User: The target is a NADAR domain-containing protein from Caulobacter sp. FWC2, and the binder is a 63-residue minibinder.

Target: MAEIRFYRASEKPYGVFSNLYRREIEFEGDRFMTAEHAYQAGKARKPEVKAWLMAAPSPALLAMAAHGLYYWDVSPGWSKLKFDRMRGVLRAKFTQHPDLAELLLSTGELRLVESATVDSPVNRLWGEVNGVGENTLGIMLMELRTELRRERGGQEILAAE

Starting design: DKEWMKEKEEIAIEQVKEKYKGSGDDKLVKKLIKKIKLFAKAYIESQKTGDNTLHKKVFESLQ

In silico complex, binder last:
Amino acid sequence: MAEIRFYRASEKPYGVFSNLYRREIEFEGDRFMTAEHAYQAGKARKPEVKAWLMAAPSPALLAMAAHGLYYWDVSPGWSKLKFDRMRGVLRAKFTQHPDLAELLLSTGELRLVESATVDSPVNRLWGEVNGVGENTLGIMLMELRTELRRERGGQEILAAE
Amino acid sequence: DKEWMKEKEEIAIEQVKEKYKGSGDDKLVKKLIKKIKLFAKAYIESQKTGDNTLHKKVFESLQ
């Protein structure tokens, strides 16, 4: 099969690619339970909104709460800022956890797809629904895979000298 | 949004059950599941009315 499809964090082995997968991440001086927490922390316009979001007992509940924010609680420029933030969060996740980095690298050149079930604008932006969508999360994971591979290759060259 | 929210509700329930698996806190787990369902309902109502006061209030009670 030319691609790997993932969605629920509970799926094996690729559920770990879900932003809802429980694995602590240090990002911007804070520790977060999941990538979703680290990502959504940037959406909060004020510290009290951030604290409110971060108190969620699960990443899915955090996602629900963040989705319900009105514009006055959302960081200015979030519609554009969120993409670079997601890239940074994903890099932190996979560089801080060698087992996750190895799994990501093990996917070789296969296309990675967040394959959501519910058709919605959010799911079409970050993934695909019935093969249709931007698959932004999958693309960012593949970009990170390439970056990590190149960094490993560069380290090997330096070590051989 | 309604179907998306329903799916997130299901996932949140799954995550709470996983977090407290084997803890002996069955009453807490049942209470949290009820509040997750109320949260999802309040979210749907807020989209109809444009008022998220109940939504935020319910979320805070899950603390």
């Amino acid at each position: 099969m030319a691609e790997i499809r993932f969605y629920r964090a509970s799926e094996k082995p690729y559920g770990v690619f879900s932003n809802l997968y429980r694995r602590e991440i240090e990002f911007e001086g804070d520790r977060f339970m999941t990538a979703e927490h680290a990502y959504q922390a940037g959406k909060a316009r004020k510290p009290e909104v951030k604290a409110w979001l971060m108190a969620a007992p699960s990443p899915a509940l955090l996602a629900m709460a963040a989705h319900g924010l009105y514009y006055w609680d959302v960081s200015p420029g979030w519609s554009k800022l969120k993409f670079d933030r997601m890239r940074g969060v994903l890099r932190a996740k996979f560089t801080q956890h060698p087992d996750l980095a190895e799994l990501l690298l093990s996917t070789g050149e296969l296309r990675l797809v967040e394959s959501a079930t519910v058709d919605s604008p959010v799911n079409r932006l970050w993934g695909e629904v019935n093969g249709v969508g931007e698959n932004t999360l999958g693309i960012m994971l593949m970009e990170l895979r390439t970056e990590l591979r190149r960094e490993r290759g560069g380290q090997e060259i330096l070590a051989a000298e | 949004d309604k179907e998306w929210m329903k799916e997130k509700e299901e996932i949140a329930i799954e995550q709470v059950k996983e977090k407290y698996k084997g803890s002996g806190d069955d009453k807490l787990v049942k209470k949290l599941i009820k509040k997750i369902k109320l949260f999802a309902k309040a979210y749907i109502e807020s989209q109809k009315t444009g008022d998220n006061t109940l939504h935020k209030k319910v979320f805070e009670s899950l603390q």

How does this design sit on the target?

Expert: Every structure and outcome here comes from a prediction model, not from measurement. The binder's three helices gather around the target's stretch from P59 to G68. On helix 1, W4 meets target H67 and S120, while Q15 hydrogen-bonds to target S58 and the A60 backbone. Helix 2 lays F39 against target L61, M64 and A65, and Y43 against H67 and G68. Helix 3 surrounds target W52 with K56, F59 and E60. This design is the first template, and any candidate that improves on the template replaces it.

User: What does Q15E/K56R do?

Expert: The pair is expected to help and enters the template. E15 keeps both hydrogen bonds and adds contact with target A60, at the start of a helix, where negative charge is often favorable. R56 stays against target W52 but loses the salt bridge to D73. This candidate alone cannot assign the credit.

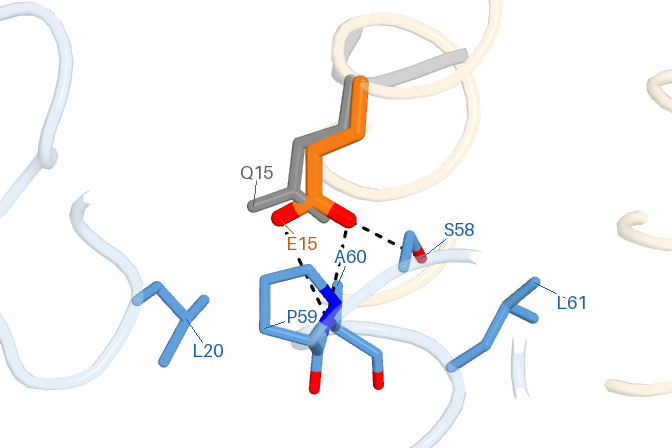
Q15E near target S58, P59 and A60, with the old side chain gray, the new one orange and target residues blue. In every panel, a dashed line is a polar contact in that particular model; some don't hold up in repeat predictions, and the text doesn't count them.

User: And K8V/R56Q?

Expert: These substitutions are expected to hurt, so the template stands. On helix 1, V8 keeps lysine's contact with target M64 and adds A60, while Q56 still touches target W52. Removing two positive charges may matter, but the contacts show no clear cause.

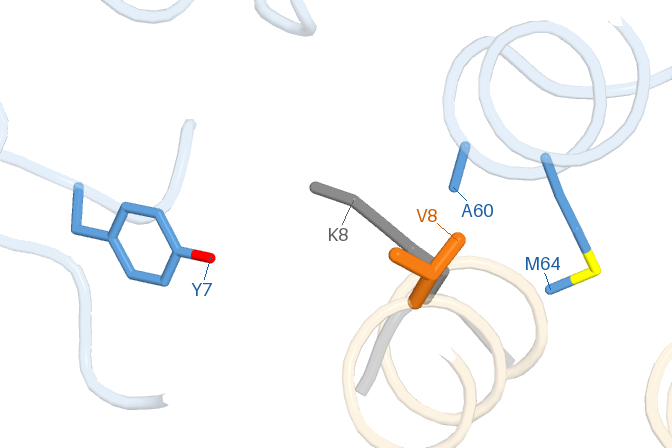
K8V near target Y7, A60 and M64.

User: What about D1E, at the binder's N-terminus?

Expert: No real change is expected, and D1 stays. Aspartate only grazes target S120, whereas glutamate hydrogen-bonds to target H67. A bond from a presumably mobile chain end may be worth little.

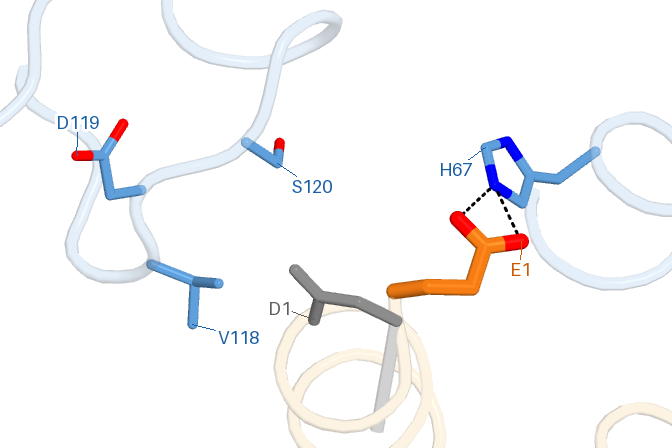
D1E near target H67 and S120.

User: How does E7L fare?

Expert: It is expected to help and is carried forward. On helix 1, leucine gives up hydrogen bonds to target Y7 and T117 and a salt bridge to R8, but still rests against Y7 and V118. Binder E10 now pairs with target R8. The aromatic and aliphatic patch probably suits a nonpolar neighbor, which sheds water more easily than a carboxylate.

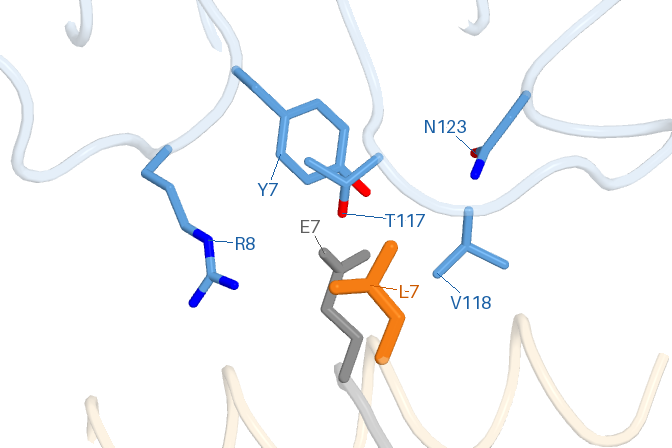
E7L among target Y7, R8, T117 and V118.

User: What if E60D shortens that side chain on helix 3?

Expert: The expected effect is neutral, so E60 remains. Aspartate loses glutamate's broader contact with target W52 but preserves the hydrogen bond to it, which may be the more useful part.

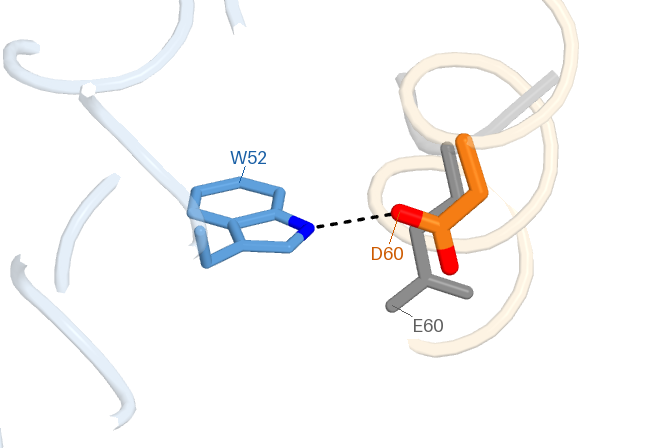
E60D beside target W52.

User: What comes of W4T/Y43Q?

Expert: This candidate is expected to hurt badly and is dropped. In the template, W4 lies against target A63, H67, S120 and V122, whereas threonine merely brushes V118 and S120. Q43 exchanges tyrosine's contacts with target H67 and G68 for M64. Two aromatic rings leave H67 together, so either loss could be responsible.

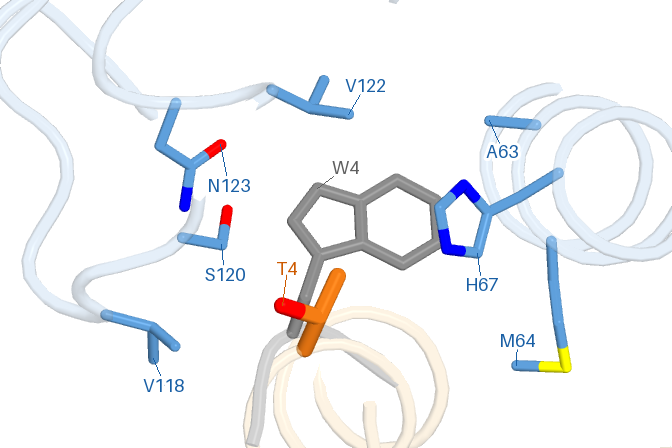
W4T near target A63, H67, S120 and V122.

User: And E15W?

Expert: It is expected to hurt greatly, and E15 stays. Tryptophan reaches target R22 and M33 but forfeits the hydrogen bonds to S58 and the A60 backbone. Extra surface apparently cannot replace an acceptor at the start of that helix.

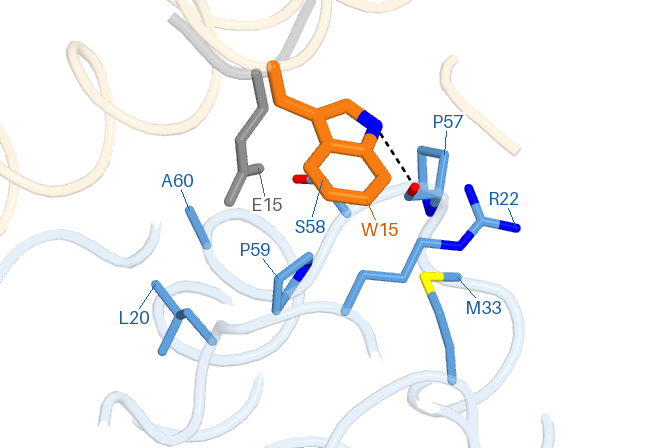
E15W near target R22, M33, S58 and A60.

User: How about W4I/D51F?

Expert: Together they are expected to hurt severely, and neither is kept. The template has W4 against the target's H67 patch and the backbone of loop residue D51 bonded to target Y70. The candidate cannot be placed reliably, so there are no new contacts to interpret.

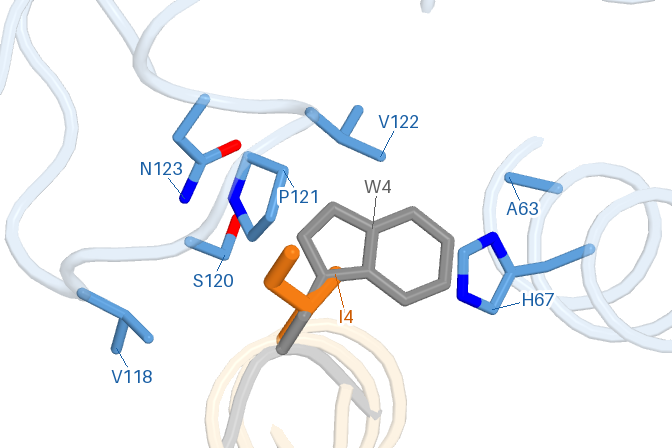
W4I laid onto the template's pose, near target A63, H67 and V122.

User: What does L62M do on helix 3?

Expert: Methionine is expected to hurt, so leucine remains. Both touch target L61, and the contacts do not explain the difference. Methionine's greater flexibility is one possible cost.

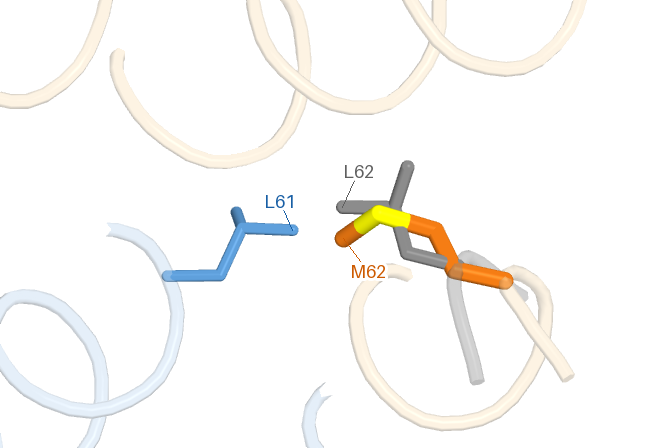
L62M beside target L61.

User: What about R56K, restoring the starting residue?

Expert: The reversal is expected to help and joins the template. Arginine at this stage touches target W52 and forms a salt bridge with D73, and so does lysine. Binder N52 gains a hydrogen bond to the target's G68 backbone, while binder F59 and L62 ease away from target L61, leaving the cause uncertain. The result does suggest that Q15E supplied the earlier pair's benefit.

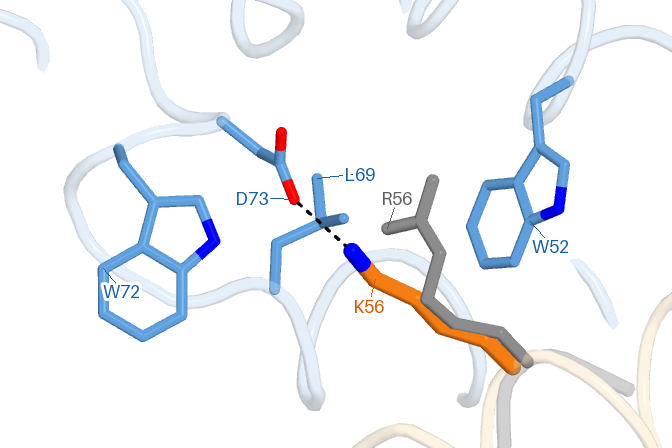
R56K near target W52 and D73.

User: And E60M?

Expert: That is expected to hurt a great deal and is set aside. Methionine still lies against target W52 but loses the hydrogen bond, and several contacts elsewhere disappear. Since aspartate keeps that bond and is tolerated, an acceptor seems to matter here.

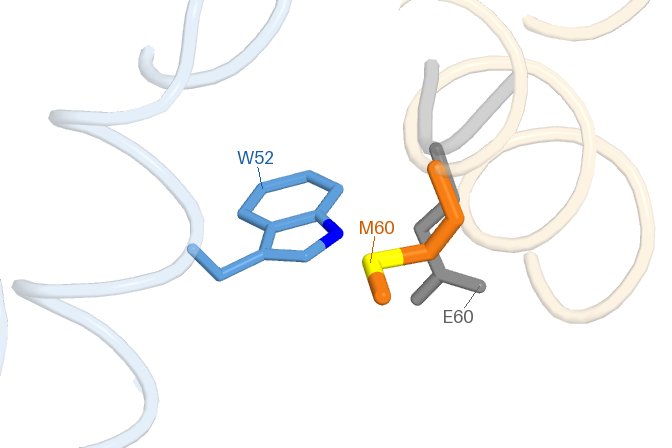
E60M beside target W52.

User: What happens with D1G?

Expert: It is expected to make little difference, and the template is unchanged. Either residue only skims target H67. Together with D1E, this suggests that the first position contributes little.

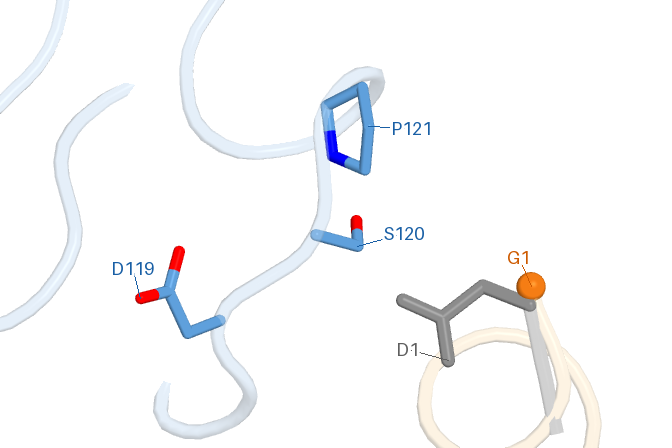
D1G near target D119, S120 and P121.

User: How does L62T compare with the template?

Expert: Threonine is expected to hurt sharply and is not adopted. It sits closer to target P57 and L61 than leucine now does, yet binder N52 and E60 lose their hydrogen bonds to target G68 and W52. A polar, beta-branched residue may unsettle helix 3 or shift its seating.

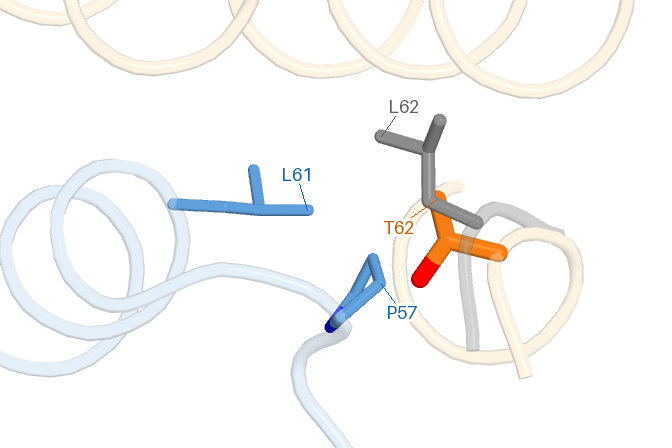
L62T near target P57 and L61.

User: What about W4D?

Expert: This substitution is expected to hurt heavily, so W4 stays. Aspartate touches only target V118, abandoning A63, H67, S120 and V122. Position 4 is isolated here, and a need for a broad ring would also fit the candidates carrying threonine or isoleucine.

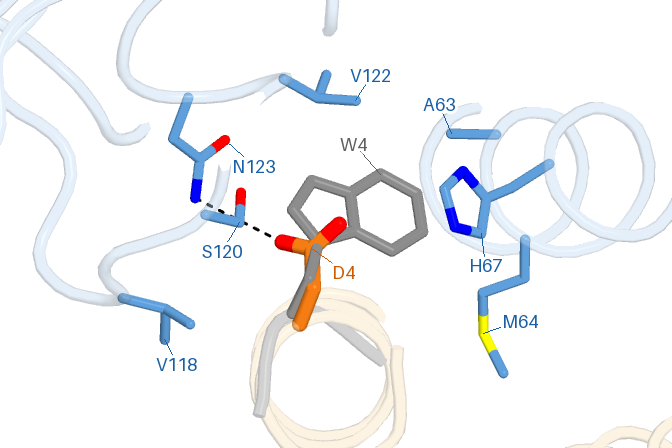
W4D near target H67, V118, S120 and V122.

User: And E15S?

Expert: Serine is expected to hurt greatly and is discarded. No dependable binding arrangement emerges, so its contacts are unknown. It may be too short to reproduce glutamate's bonds to target S58 and A60, and it lacks the charge.

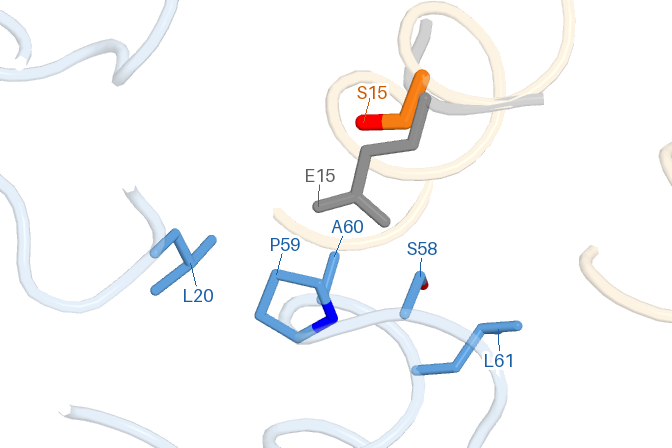
E15S laid onto the template's pose, near target S58, P59 and A60.

User: What does N52D do on helix 3?

Expert: It is expected to hurt, and N52 is retained. Aspartate still touches target Y70 but loses the bond to the G68 backbone, presumably because it lacks asparagine's donor group. It also brings a negative charge near target D73, which likely repels it.

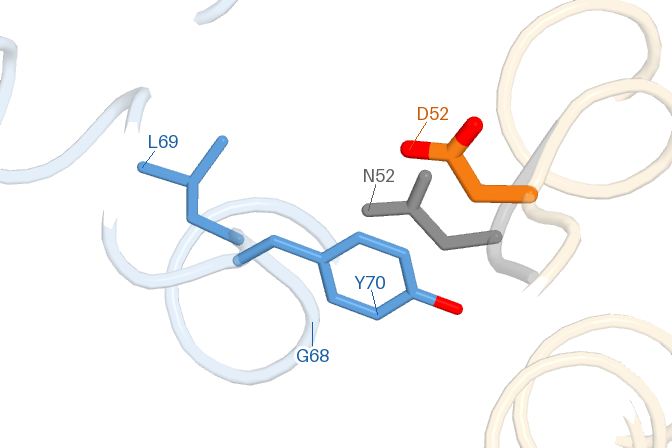
N52D near target G68, L69 and Y70.

User: What if E60R reverses that position's charge?

Expert: Arginine is expected to hurt badly, leaving E60 in place. It scarcely reaches target W52 and makes no hydrogen bond there. Like methionine, it probably fails to provide the acceptor that the indole NH favors.

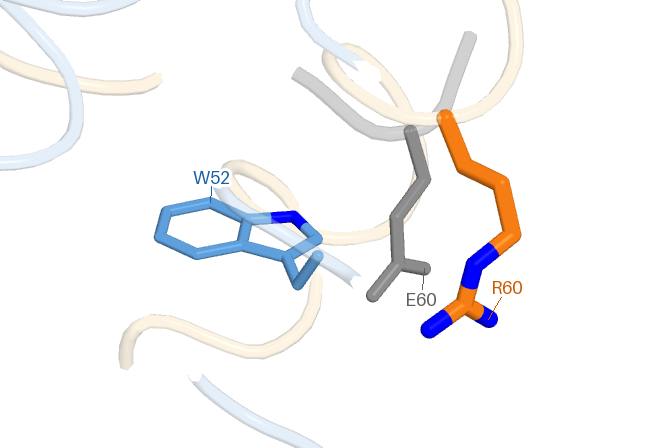
E60R beside target W52.

User: How does F59H/L62A fare?

Expert: The pair is expected to hurt severely and is not kept. F59 touches target W52, A56 and A65, whereas histidine meets W52 and A55. A62 settles against target P57, and binder E15 loses its bond to target S58. Less nonpolar bulk may shift the whole binder, though the two effects cannot be separated.

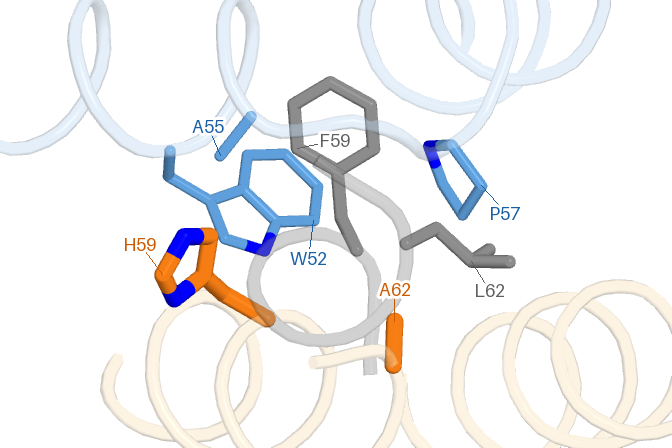
F59H/L62A near target W52, A55 and P57, with the old binder laid onto the new pose.

User: Which design is best overall, and what does this target want from a binder?

Expert: The best is the starting design with E7L/Q15E, position 56 having returned to lysine. Together these substitutions are expected to help greatly, and the interface is predicted with confidence.

Final design: DKEWMKLKEEIAIEEVKEKYKGSGDDKLVKKLIKKIKLFAKAYIESQKTGDNTLHKKVFESLQ

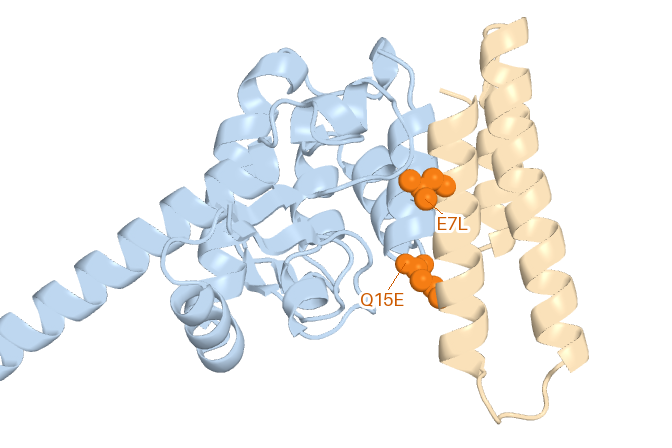
The final complex, with the target pale blue, the binder pale orange and the side chains changed by E7L/Q15E as orange spheres.

On helix 1, the predictions favor tryptophan at 4 against target H67 and V122, leucine at 7 against target Y7 and V118, and glutamate at 15 bonding to target S58 and the A60 backbone. On helix 2, aromatic F39 and Y43 cover the target's stretch from L61 to G68, though neither is varied alone.

On helix 3, they favor asparagine at 52 for the target's G68 backbone, lysine at 56 near target D73, an acidic acceptor at 60 for target W52, and leucine at 62. Phenylalanine at 59 also looks useful, on evidence from a paired substitution only.

Position 1 appears tolerant. The predictions disfavor shrinking W4, putting tryptophan or serine at 15, placing an acid at 52, losing the acceptor at 60, and replacing L62 with methionine or threonine.